The target is PreQ(1) synthase from Halobacteria.

Target sequence: MCAESLTDDRREDVLDGFEAPESDANQVYTFNSSELTALCPFDFGGPDYYEFTLRYIPDKMCVESKSLKQYLESFRDVEITGEEIGAEMYDAFDQLLDPKSIYLRLEQARRGGIEETVEYGDRSLSPN

Starting minibinder sequence: MDRKKDVRFTWRLYDPKYPDVELTLTGNPKDFVRVVVYVDEDRDVIVIYLYRDGEKVRVEVPLKPR

The two are predicted to dock like this:
């Protein structure tokens, strides 16, 4: 049972876009956040914490930064895995931005000494 | 468009029983909805479960203790 399905609202509906400024091609927009958290569906009450990275080269649309922050915060009470978050986010950003190029990364330290990184899109945009 | 390229998982193991290990798996996002990874120290393996359309695929990667 999924709390996010109780209303007509989707999490990505909070995202707001604006027209990219007319300018030189190849501007790269970068957003990083340590504020992404959600509930692990396998552990009692335990939050998972993610390092979020979004980089993109806009075509016609950019994402508004306050709305992006709200979107990240919308996961905080959802029982969901990092790969499910990433898949949803990637589709949402693709729909909103239709960018020339996009890269999404979620990083999580897992128990038992395993770190997990999940990457979507054009890895040539990776900040590392 | 490059946006439909594969999803890439990277796991790094930092467990005092084993040498550090890095594993990479690349797949189509539509084929890998959920991934579960853990170490089974009794069997000296990393276990990876890949979930797709109600199916579960189990992969084991052997580990050699220090």

All structures here are computed rather than measured, as is every verdict on whether an edit strengthens, weakens or preserves binding.

Round 1 makes the binder edits R3→T, F9→P and W11→L. R3 forms salt bridges with target D94 and D98, F9 rests on E83 and V118, and W11 contacts I114 and E116. The variant is expected to be a far weaker binder, so the starting sequence remains the working design. No reliable complex emerges. Proline may disrupt the first strand, though any of the edits could contribute.

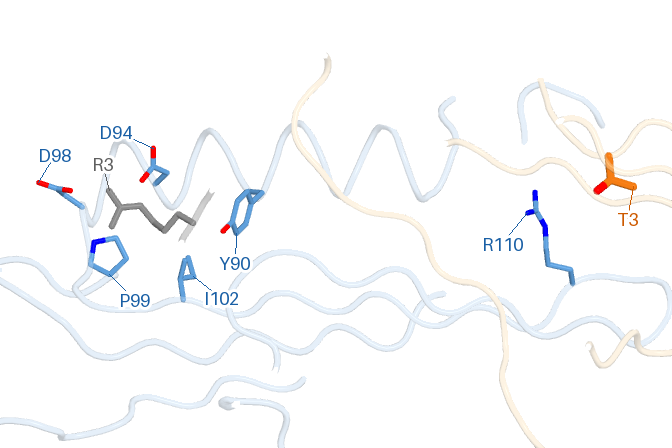
R3→T overlaid on the earlier pose near target D94, D98 and P99, with the old side chain gray, the new one orange and target residues blue. Dashes in these pictures mark polar contacts in a single prediction; some don't hold up in repeat predictions, and the text doesn't count them.

Round 2 pairs R3→P, removing the same salt bridges, with V35→T, whose original backbone hydrogen-bonds to target E83. Predicted binding is about the same, and neither edit is kept. P3 only grazes target G121 and R123, while T35 adds a hydrogen bond to E83. The R3 salt bridges appear dispensable.

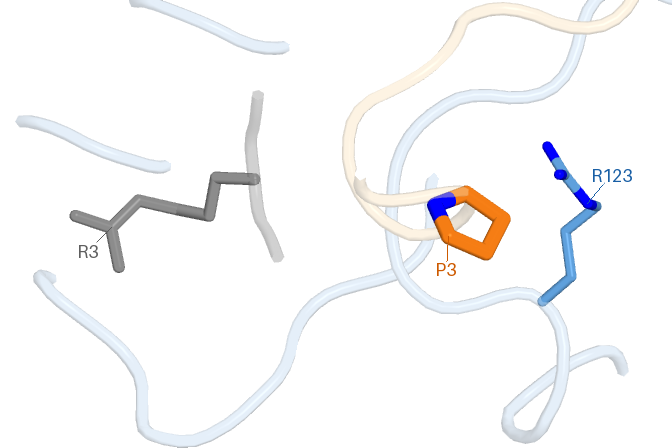
R3→P near target R123, with the old binder overlaid on the new pose.

Round 3 tries K4→M, R8→K and V39→A. K4 brushes target Y90, R8 forms a salt bridge with E119, and V39 lies against I114. This is expected to be a comparable binder, and the working design stands. M4 settles on Y90, K8 loses the salt bridge, and A39 scarcely reaches I114, so gains and losses may cancel.

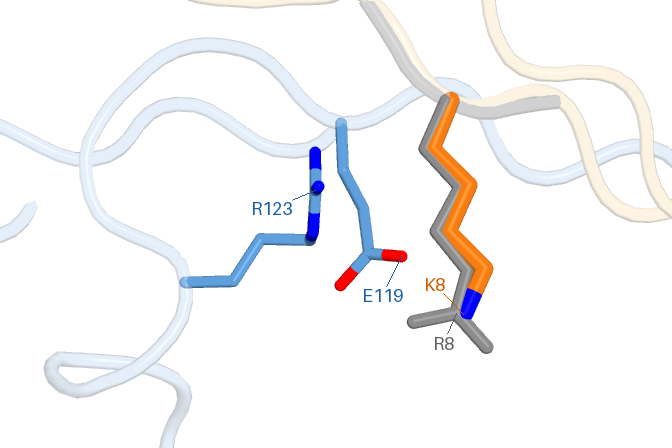
R8→K beside target E119 and R123.

Round 4 introduces V7→R and R12→K in the first strand, where V7 touches target Y120 and R12 pairs backbones with E115. A much weaker binder is expected, and both edits are dropped. The variant cannot be placed reliably on the target. Arginine plausibly fits poorly where a small hydrophobic side chain meets an aromatic ring.

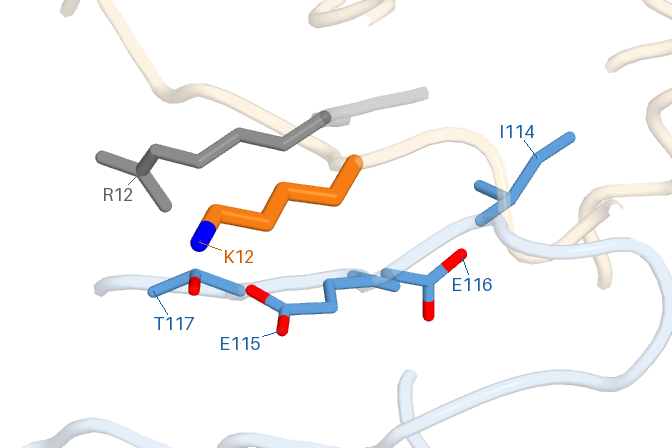
R12→K overlaid on the earlier pose, beside target I114 through T117.

Round 5 combines D2→K and R3→F in the N-terminal loop. D2 has no lasting target contact, whereas R3 reaches D94, D98 and P99. Expected binding is essentially unchanged, and the edits are set aside. Neither new residue holds on to the target, again suggesting that these positions contribute little.

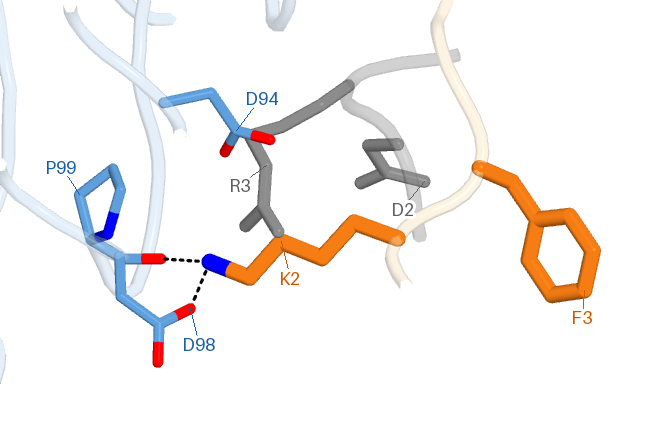
R3→F and D2→K with target D94, D98 and P99, the old binder overlaid on the new pose.

Round 6 makes V7→I, R12→K and V36→Y, at residues contacting target Y120, E115 and F42, respectively. The result is expected to be a stronger binder and becomes the working design. I7 reaches target V118 as well as Y120, K12 keeps the backbone pairing, and Y36 stays on F42. Fuller hydrophobic packing at 7 or 36 may explain the gain. Since K12 is tolerated here, V7→R is the likelier culprit in round 4.

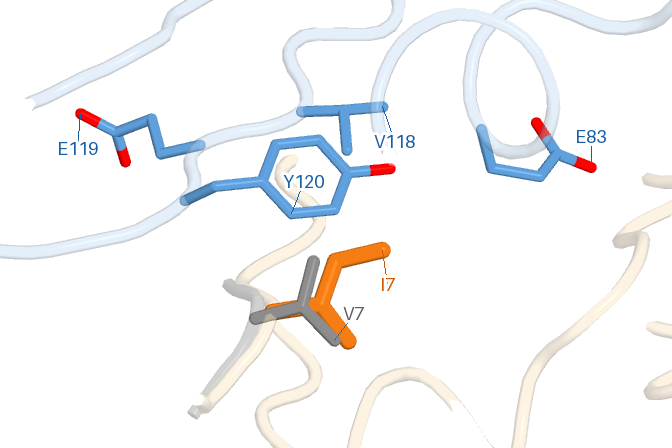
V7→I among target E83, V118, E119 and Y120.

Round 7 tests D6→S, F9→I and V35→S. D6 skims the target around Y120, F9 lies on E83, E116 and V118, and the V35 backbone bonds to E83 and R110. A stronger binder is expected, and all three edits are carried forward. I9 retains E116 and V118, while S35 hydrogen-bonds to E83 and E116. A small hydroxyl probably suits these carboxylates, although its effect is not isolated.

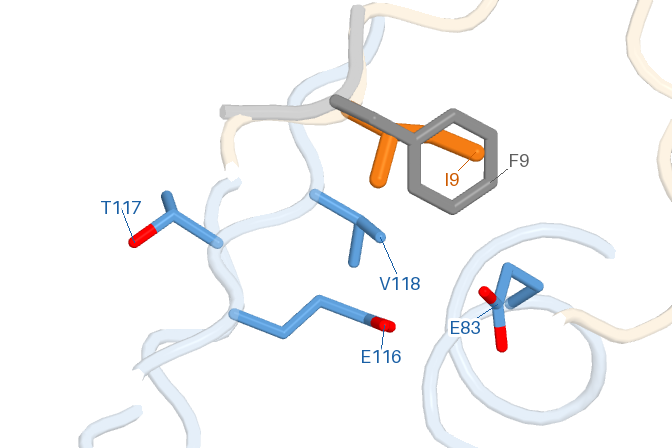
F9→I against target E83, E116 and V118.

Round 8 brings P29→R, R34→M and Y51→F. Loop residue P29 touches target Y120, and Y51 touches F42. R34, in the third strand, spans target P41, F42 and T81 and forms a salt bridge with E84. The variant is expected to bind about equally well and is not adopted. R29 gains a salt bridge to target D91, M34 loses the one to E84, and F51 stays on F42, possibly an even trade.

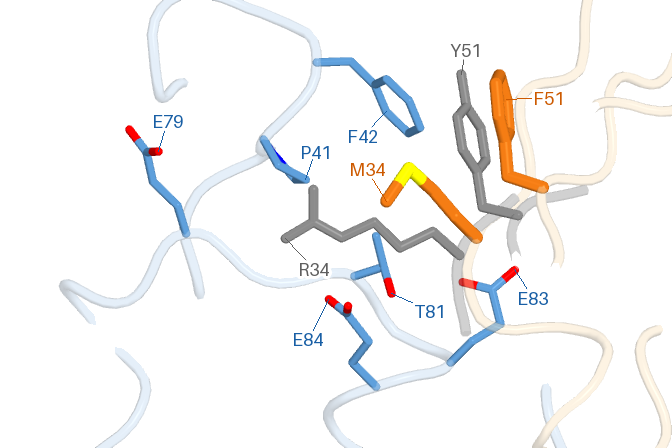
R34→M and Y51→F near target P41, F42, T81 and E84.

Round 9 applies D2→N, at a position free of the target, and R34→P, replacing the partner of target E84. This is expected to be a weaker binder and is discarded. P34 still meets F42 and T81, but the salt bridge disappears, as does the backbone bond from binder V33 to T81. Proline probably distorts the strand.

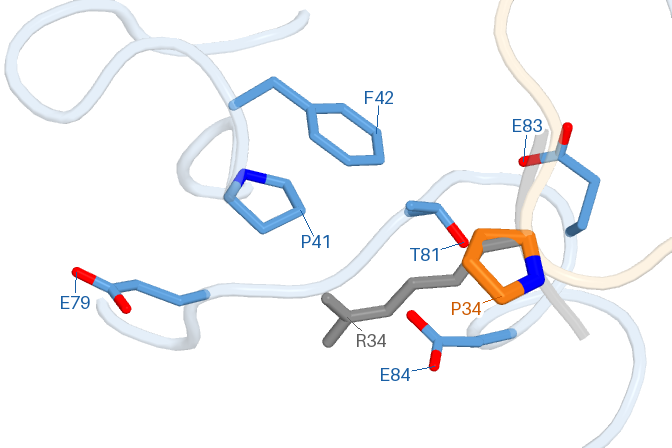
R34→P near target P41, F42, T81 and E84.

Round 10 makes R3→K, R8→L and Y14→N. R3 now lacks a steady partner, R8 pairs its charge with target E119, and Y14 lies across R110 and E115. A weaker binder is expected, leaving the working design in place. L8 and N14 keep their backbone bonds, and N14 hydrogen-bonds to E115, but the salt bridge and ring packing are gone. Either loss could be responsible.

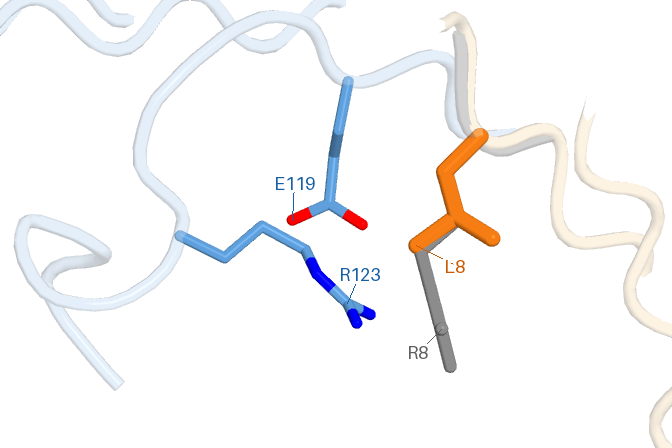
R8→L beside target E119 and R123.

Round 11 joins P29→R, next to target Y120, with V59→I, at a fifth-strand position without stable target contact. The variant is expected to be a stronger binder and takes over as the working design. R29 lies along target A87 and Y120 and forms a salt bridge with D91, while I59 remains unengaged. Arginine reaching this acidic helix is the likely benefit, consistent with a trade in round 8.

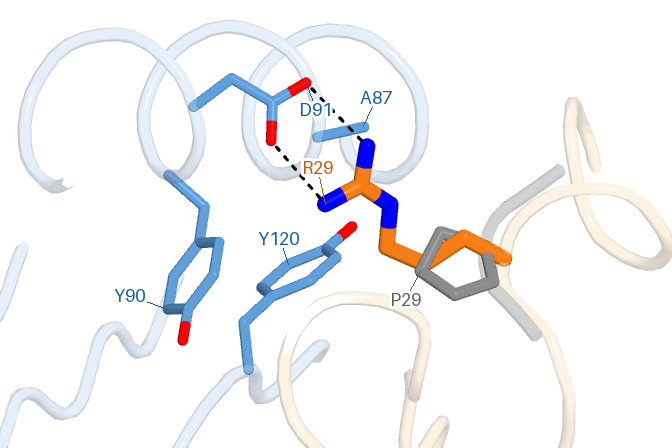
P29→R among target A87, Y90, D91 and Y120.

Round 12 tries Y14→K and T24→I. Y14 covers target R110 and E115, whereas T24, in the second strand, has no regular target partner. The expectation is a far weaker binder, and neither edit is retained. K14 contacts only target G113, and I24 gains no contact. Losing the ring and placing a positive charge near R110 may both hurt, though I24 could also affect the fold.

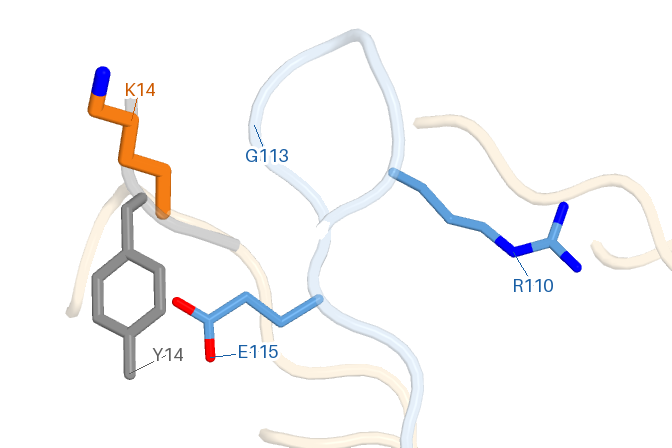
Y14→K beside target R110, G113 and E115.

Round 13 combines R3→P, F32→P and V39→I. In the working design, R3 forms a salt bridge with target D122, while F32 and V39 lightly touch E83 and I114. This variant is expected to be a much weaker binder and is dropped. P3 loses D122, I39 leans on I114, and binder V33, beside P32, loses target T81 and E84. Because R3→P is tolerated in round 2, suspicion falls on the other two edits.

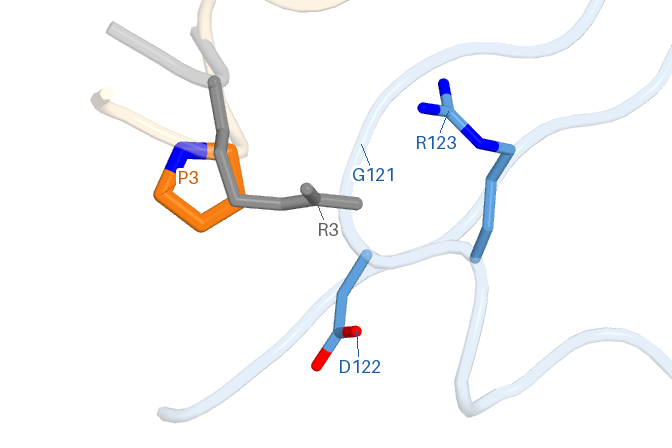
R3→P near target G121, D122 and R123.

Round 14 pairs Y14→K with R34→M, replacing the ring on target R110 and E115 and the charge opposite E84. A weaker binder is expected, so the working design is unchanged. K14 keeps only its backbone bond to target G113, and M34 holds F42 and T81 without the salt bridge. Both lost interactions plausibly matter.

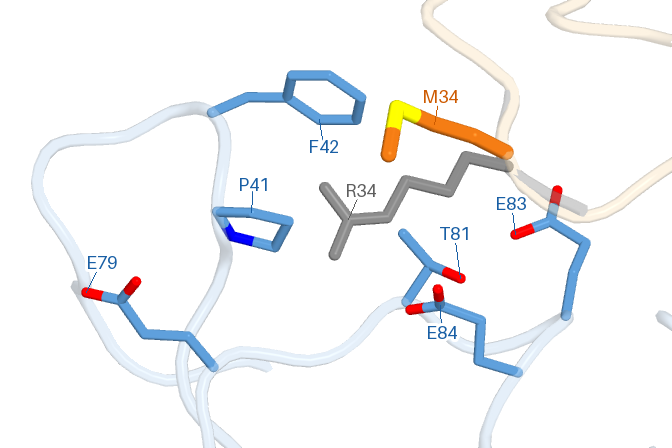
R34→M near target P41, F42, T81 and E84.

Round 15 introduces R8→W and V33→I. R8 lies against target E119 and R123, and V33 contacts T81 and E84. The pair is expected to give a weaker binder and is not kept. W8 adds contact with target Y120 but gives up the E119 salt bridge, while I33 behaves like valine. Extra aromatic surface seems a poor substitute for the charge pair.

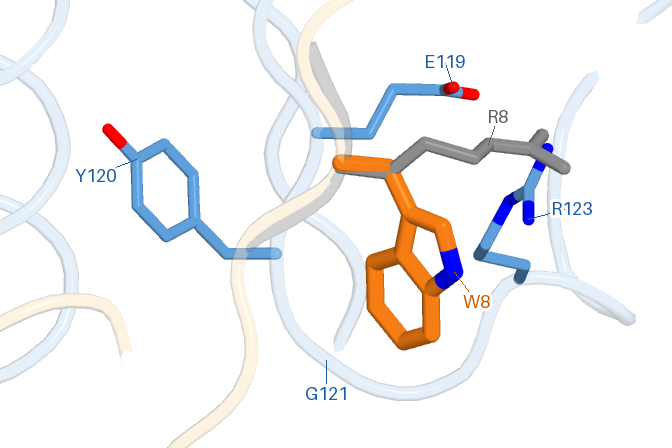
R8→W beside target E119, Y120 and R123.

Round 16 tests R8→Q and S35→N, altering the salt bridge to target E119 and the hydroxyl that bonds to E83 and E116. A far weaker binder is expected, and the edits are discarded. Q8 hydrogen-bonds to E119 and R123, N35 keeps E83 but loses E116, and binder V33 and Y51 lose their contacts with T81 and F42. Beyond the lost charge, the larger asparagine may displace the third strand.

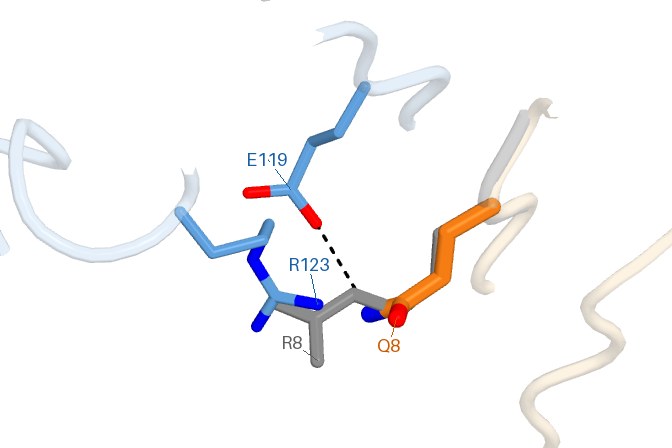
R8→Q beside target E119 and R123.

Round 17 makes Y14→K, R34→M and V39→I. Y14 rests on target R110 and E115, R34 pairs with E84, and V39 just reaches I114. This is expected to be a far weaker binder and is not adopted. K14 and M34 shed the same contacts as in round 14, and I39 finds no steady partner. Only V39→I distinguishes the two variants, so it appears to deepen the loss, although its own contacts do not explain why.

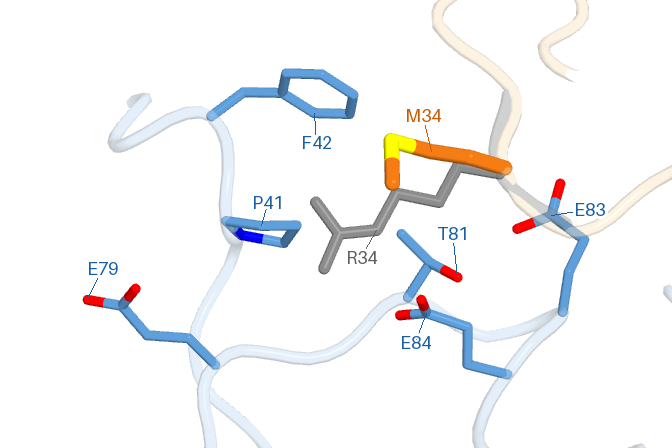
R34→M with target P41, F42, T81 and E84.

The best design overall is that of round 11, carrying D6→S, V7→I, F9→I, R12→K, P29→R, V35→S, V36→Y and V59→I. It is expected to be a far stronger binder than the start, and its interface is modelled with confidence.

Final sequence: MDRKKSIRITWKLYDPKYPDVELTLTGNRKDFVRSYVYVDEDRDVIVIYLYRDGEKVRIEVPLKPR

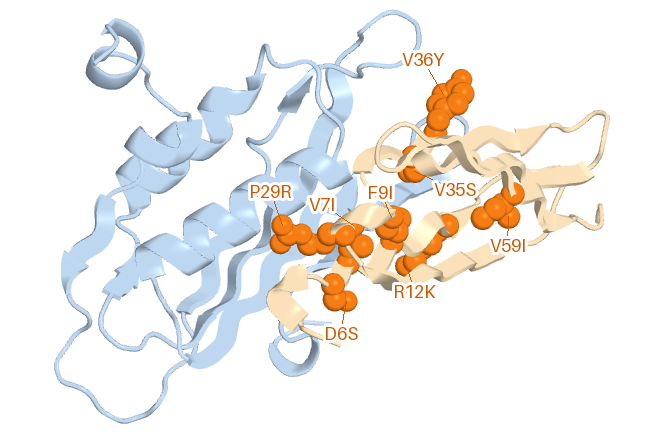
The final complex, with the target pale blue, the binder pale orange and side chains that differ from the start as orange spheres.

The predictions favor a binder whose backbone at 8, 10, 12 and 14 pairs with target E119, T117, E115 and G113. Between these, hydrophobic I7, I9 and W11 cover the target strand from Y120 to I114. Arginine is favored at 8, although lysine appears tolerable, and tyrosine at 14. On the acidic target helix, the preferred partners are binder R29 for D91, R34 for E84 and a small hydroxyl at 35 for E83 and nearby E116. Aromatic rings at binder 36 and 51 meet target F42, while positions 2 and 3 seem permissive.

The predictions disfavor proline at 9, 32 or 34, arginine at 7, neutral residues at 8, loss of the ring at 14, asparagine at 35 and isoleucine at 39. Most of these preferences are inferred from edits made together.